Student: The target is an ABM domain-containing protein from unclassified Nitrospirota: MFAGFQTFECKQGKKFEMVMLWNSAILPELAKQSGCKGGLLLVDPESNKCMGIELWDDDVAASSFDTNGSFQKLAAKLTPVVTAPPERRQLQVMAQNVTQGT

The starting nanobody, numbered sequentially along its chain, is: EVQLVESGGGVVQPGGSLRLSCAASGSIFNSNLLAWYRQAPGKQRELVALITLRNNAMSADSVKGRFTISRVNAKDTVYLQMNSLRPEDTALYYCYMVERRGRIYNKYWGQGTLVTVSS

Tutor: All structures and binding effects here are model predictions, so experiments might show something different.

Student: Going by the predictions, is the nanobody's S59L variant worth synthesizing for tighter binding?

Tutor: No, it is predicted to bind worse than the starting design, which remains the incumbent. Serine and leucine at this CDR2 position both only graze the target's F16, so the contacts don't explain the loss.

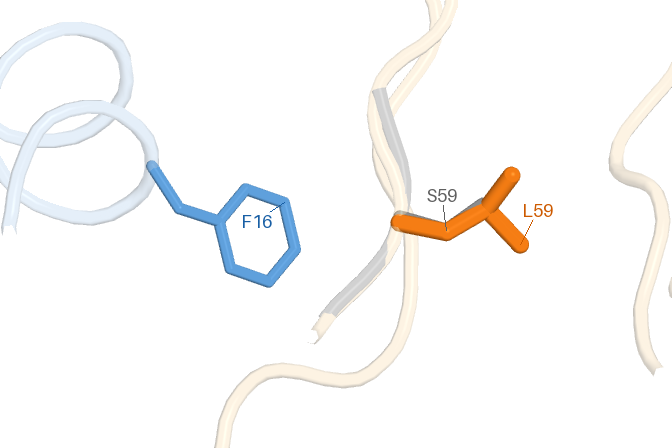
S59L near target F16, with the old side chain gray, the new one orange and target residues blue. These views use one predicted model apiece and draw its polar contacts as dashes; the discussion ignores those that don't recur across predictions.

Student: Would L53N be expected to mature affinity?

Tutor: No, predicted affinity stays flat, and we keep the incumbent. L53 in CDR2 has no lasting target contact, and asparagine merely brushes the target's T102.

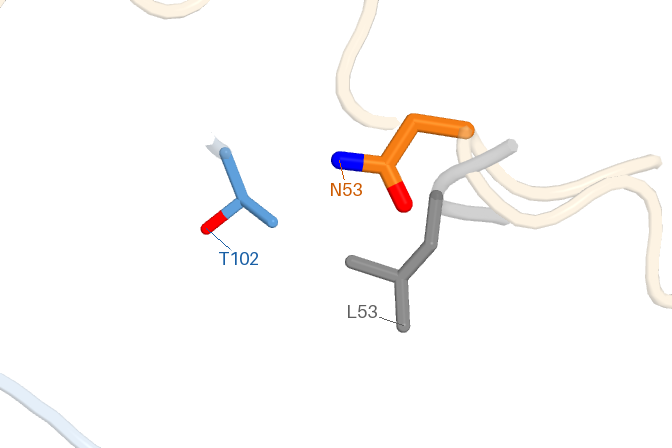
L53N near target T102.

Student: Is R100K predicted to make the binder stickier?

Tutor: No, modelled binding is about the same, so it isn't kept. This CDR3 substitution preserves the positive charge, and neither side chain steadily engages the target.

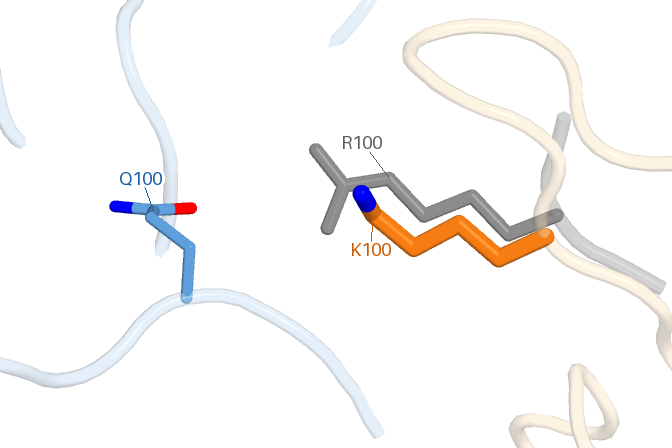
The binder's R100K near the target's Q100.

Student: Suppose I can only afford variants expected to improve binding. Does V98I qualify?

Tutor: It qualifies; predicted binding goes up, making it the new incumbent. Valine in CDR3 rests against the target's S24, while isoleucine also reaches N23, so its extra carbon plausibly fills space along that helix. Elsewhere, the binder's R103 trades a hydrogen bond to the target's C36 backbone for one to K32, and the binder's L50 loses contact with target M20.

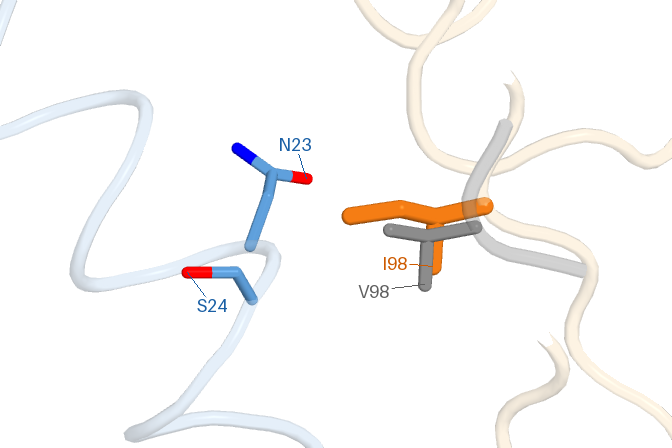
V98I beside target N23 and S24.

Student: True or false: L53N+R54L would cost the binder some predicted binding.

Tutor: False; the pair is predicted to gain binding and joins V98I in the incumbent. Neither CDR2 position holds a steady contact before or after, so the effect may be indirect. The binder's N32 gains a hydrogen bond to target N23, L50 regains M20, and R103 loses its bond to K32. The earlier neutral result for L53N hints that R54L matters, but R54L is never tested alone.

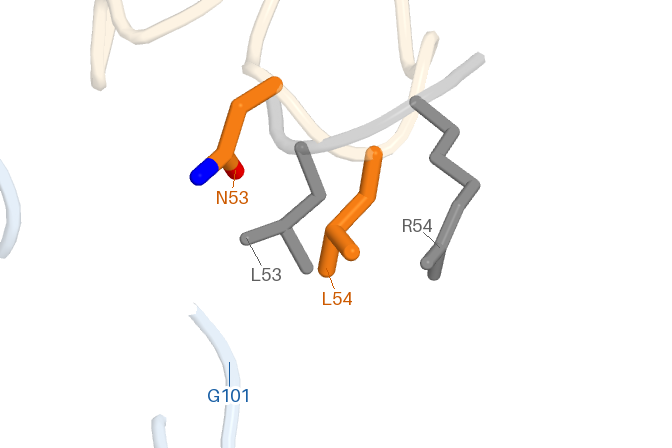
L53N+R54L near target G101.

Student: What happens to binding if we go with L33G?

Tutor: Predicted binding gets much weaker, so L33 stays. This CDR1 leucine lies against the target's M20 and N23, and glycine has no side chain to replace it. The binder's N32 also loses its bond to N23, and K107 its packing against target S24, suggesting that the leucine helps seat its neighbors.

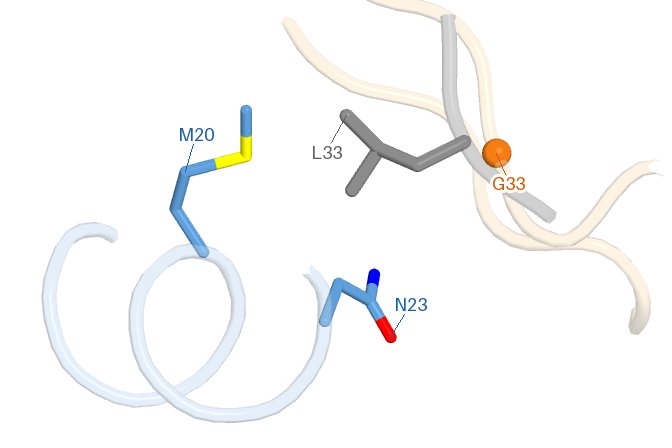
L33G beside target M20 and N23.

Student: Is Y105D worth making if I want a variant predicted to bind more tightly?

Tutor: No, it is predicted to bind far worse, and the incumbent stands. The CDR3 tyrosine covers the target's L27, P28 and A31, whereas aspartate reaches only P28. A short, charged side chain seems a poor partner for that nonpolar patch. Again the binder loses the N32 hydrogen bond and the K107 packing.

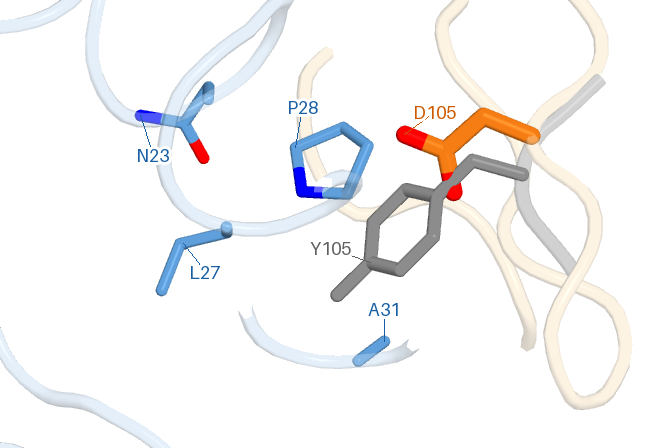
Y105D with target N23, L27, P28 and A31.

Student: Would N32L+I98Q count as affinity maturation in the predictions?

Tutor: No, it sharply erodes predicted affinity and is discarded. In the incumbent, N32 hydrogen-bonds to target N23, and I98 packs against N23 and S24. Leucine cannot make that side-chain bond, and glutamine puts a polar group at a packing site. Either could hurt, but the variant has no reliably predicted binding orientation, so its contacts can't be read.

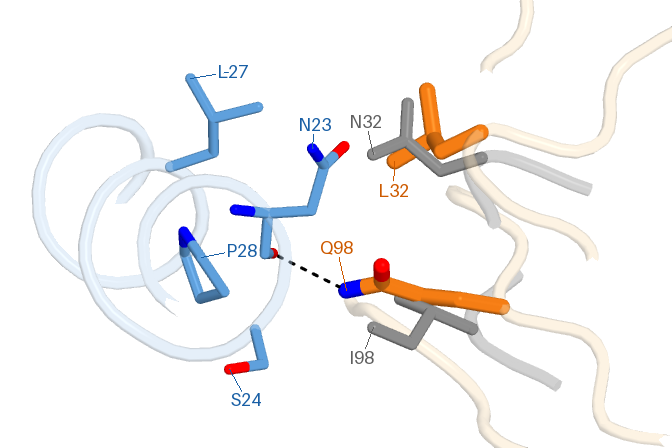
N32L+I98Q with target N23, S24, L27 and P28.

Student: Is T52K+R103Y expected to be stickier?

Tutor: No, it is predicted to be far less sticky, so neither substitution is kept. T52 in CDR2 only skims the target's V19 and N23, and lysine adds a hydrogen bond to N23. In CDR3, R103 gives up hydrogen bonds to the backbone of target A31 and Q33 for tyrosine packing on A31. Losing those bonds could be costly, as could accommodating a long lysine; this trial can't separate the two.

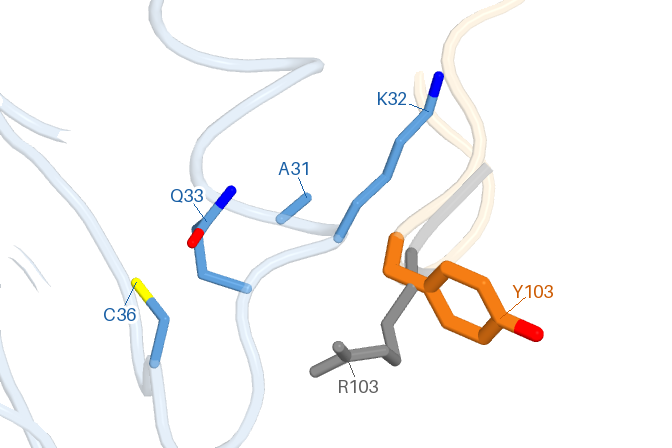
R103Y with target A31, K32, Q33 and C36.

Student: Does L50V qualify for a budget reserved for predicted gains in binding?

Tutor: It doesn't; predicted binding goes down, and we retain L50. This CDR2 leucine spans the target's F16, V19 and M20, while the shorter valine keeps only F16. The framework residue Y37 also loses M20. That hydrophobic patch appears to need a longer reach.

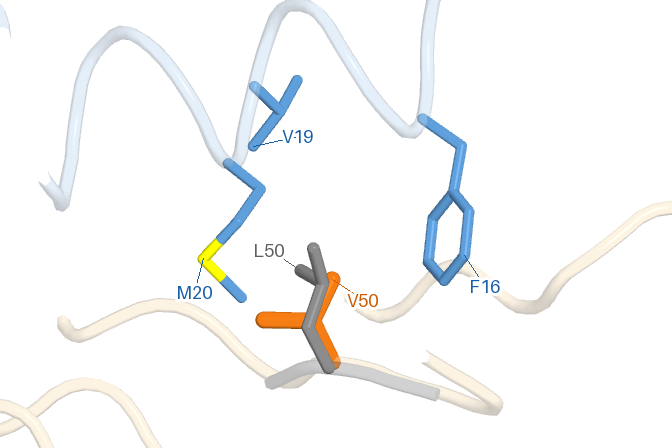
L50V facing target F16, V19 and M20.

Student: True or false: N32Q would be expected to give up some binding.

Tutor: False; it gains binding in the prediction and becomes the incumbent. Glutamine in CDR1 preserves the hydrogen bond to the target's N23 and also packs against it. The extra methylene probably adds contact while keeping the amide available, although the binder's Y96 loses its contact with target M20.

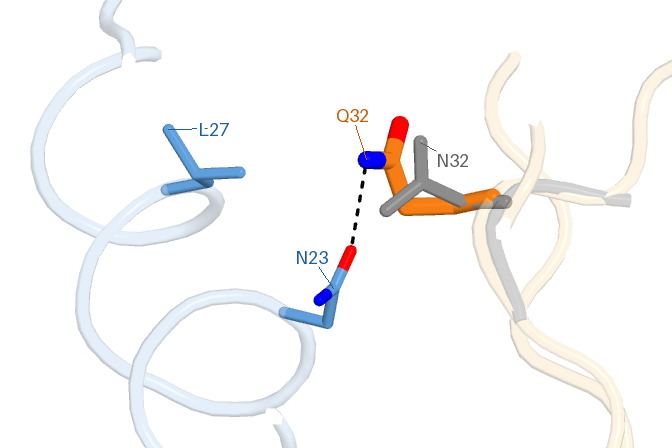
N32Q with target N23 and L27.

Student: What happens with T52V+I98V?

Tutor: Binding is expected to weaken, so the incumbent holds. Valine at 52 grazes target V19 and N23 as threonine does, position 98 still meets S24, and Y96 regains M20. Those contacts don't explain the drop. Undoing the favorable V98I is a plausible cause, but losing the threonine hydroxyl could also matter.

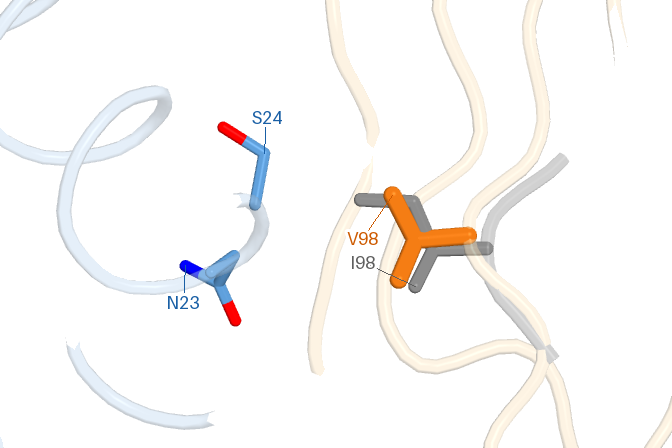
I98V beside target N23 and S24.

Student: Is T52L worth synthesizing?

Tutor: No, it is predicted to bind worse, and T52 stays. Leucine loses the faint contact with target V19 and only brushes N23. So little changes that the cause is unclear; threonine may simply suit the local shape of CDR2.

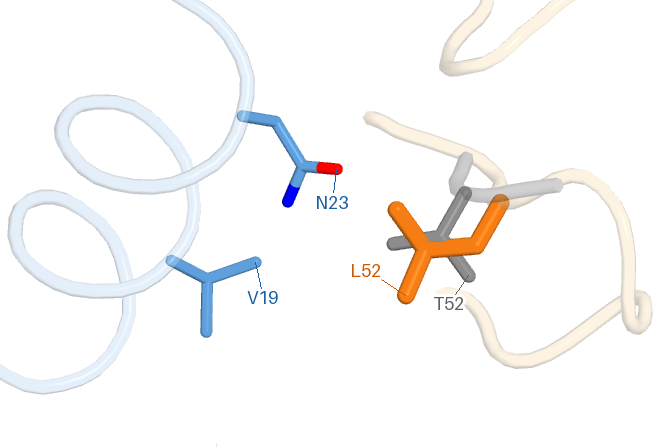
T52L near target V19 and N23.

Student: Would L50V+K107P be expected to mature affinity?

Tutor: No, predicted affinity falls steeply, and the pair is dropped. Valine again keeps target F16 but loses V19 and M20. In CDR3, proline removes the hydrogen bond from K107 to the target's S24 backbone and may constrain the loop. The loss exceeds that of L50V alone, suggesting added harm from K107P, though the incumbent has since changed.

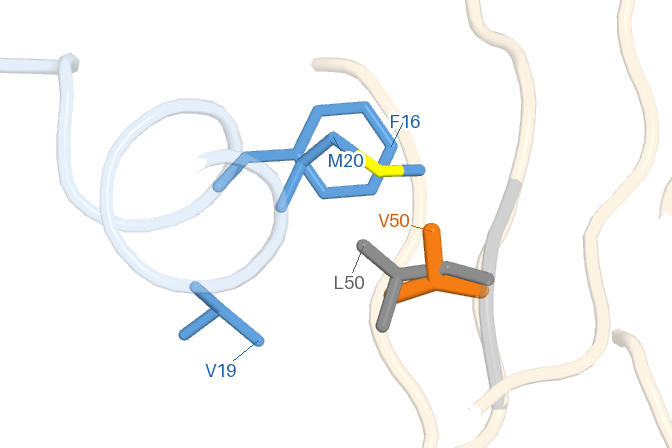
L50V with target F16, V19 and M20.

Student: Is L50V+S59N predicted to make it stickier?

Tutor: No, it is expected to be much less sticky, so we keep the incumbent. Position 50 again retreats from target V19 and M20 to F16 alone, while asparagine at 59 skims F16 just as serine does. The lost packing probably contributes, but the contacts don't show why this pair fares worse than L50V alone.

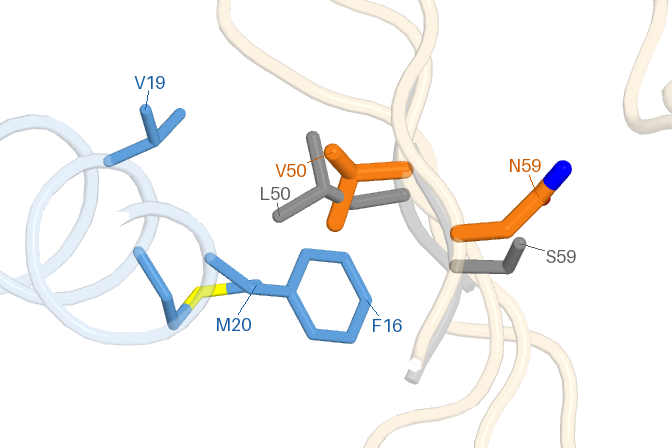
L50V+S59N with target F16, V19 and M20.

Student: On that same budget, does L50E+S59T qualify?

Tutor: It doesn't; computed binding goes down, and neither is carried forward. Glutamate still packs against target F16 and V19, but replaces packing on M20 with a hydrogen bond to its backbone. Y96 regains M20, and threonine at 59 still only grazes F16. Burying a charge among hydrophobic residues may cost more than the bond returns, although S59T could share the blame.

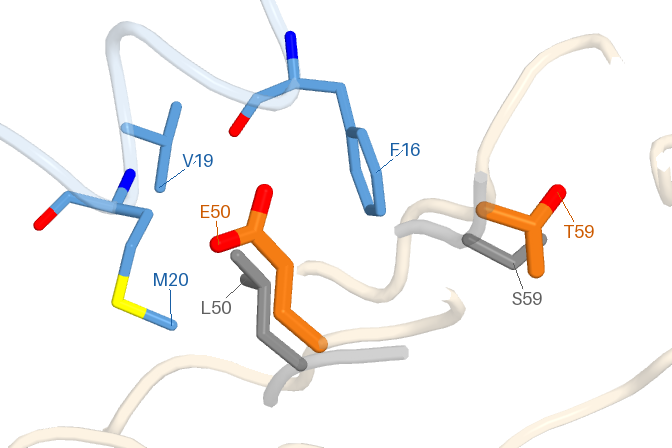
L50E+S59T with target F16, V19 and M20.

Student: True or false: N30G+N55D would cost some modelled binding.

Tutor: False; predicted binding is retained, but without a gain the incumbent stays. Neither position 30 in CDR1 nor 55 in CDR2 steadily touches the target before or after, which may explain the tolerance.

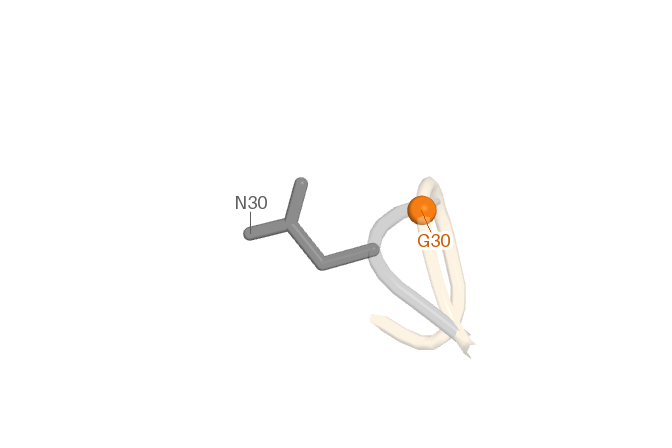
N30G, with no target residue close enough to be drawn.

Student: What happens if we choose L33Y?

Tutor: Predicted binding gets much weaker, and leucine is retained. Tyrosine meets the same target residues, M20 and N23, so the contacts alone don't explain it. Taken with L33G, the result suggests a snug site where glycine leaves a gap and a rigid ring fits badly.

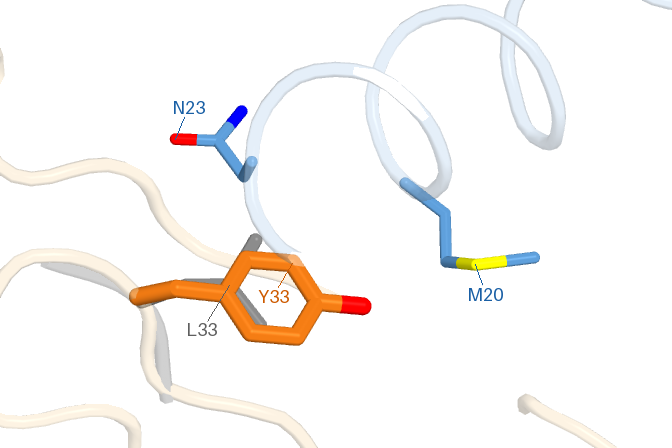
L33Y against target M20 and N23.

Student: Do the predictions make L50M worth synthesizing for tighter binding?

Tutor: Probably not; predicted binding looks unchanged, so L50 stays. Methionine covers target F16, V19 and M20 as leucine does, though the binder's M58 loses target K15. Unlike valine or glutamate, it offers both reach and nonpolar character, which probably explains why it is tolerated.

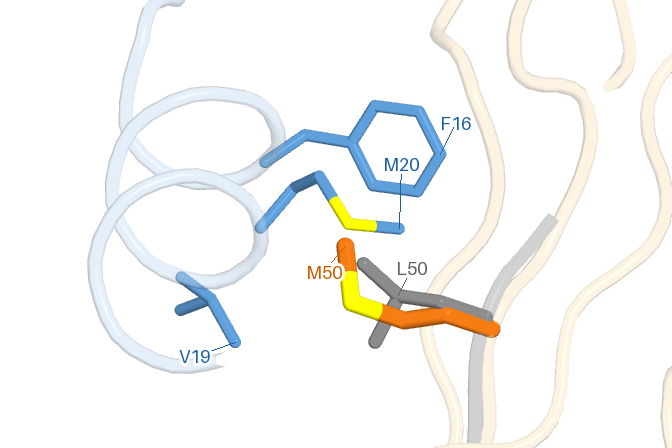
L50M facing target F16, V19 and M20.

Student: Which design comes out best overall?

Tutor: The one carrying N32Q+L53N+R54L+V98I. It is predicted to bind far better than the start, with a confidently modelled interface.

Its sequence is: EVQLVESGGGVVQPGGSLRLSCAASGSIFNSQLLAWYRQAPGKQRELVALITNLNNAMSADSVKGRFTISRVNAKDTVYLQMNSLRPEDTALYYCYMIERRGRIYNKYWGQGTLVTVSS

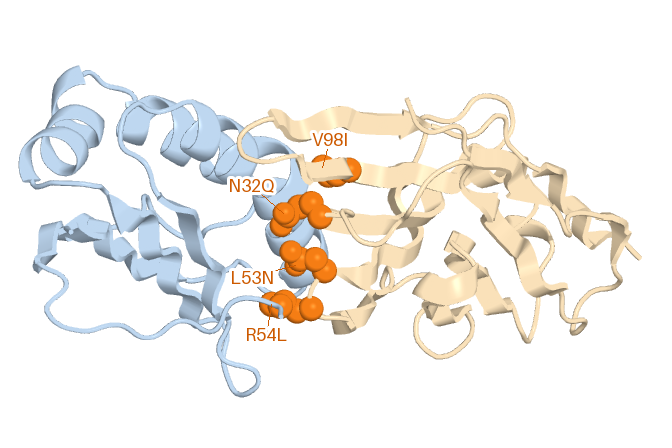
The final complex, with the target pale blue, the binder pale orange and the side chains that differ from the start as orange spheres.

Student: What does this target want from a binder?

Tutor: The predictions favor hydrophobic cover over the target's helical F16, V19 and M20. The binder supplies it through L33, L50 and M58, supported by framework residues Y37, L47 and A60. Position 50 suits leucine or methionine, while 33 prefers leucine to either glycine or tyrosine.

Around target N23 and S24, they favor glutamine at binder position 32, which both bonds and packs, and isoleucine at 98. Binder Y105 provides a broad ring over target L27, P28 and A31. The binder's R103 and K107 hydrogen-bond to the target backbone at A31 and S24, and look worth keeping, though each is replaced only alongside another substitution.

The predictions argue against shortening the main packing side chains or putting negative charge against the nonpolar patches. They also favor leaving T52 and S59 alone, since every variant altering them fares worse despite their faint contacts. A new hydrogen bond is not enough by itself: the favored design adds packing while keeping its hydrophobic cover.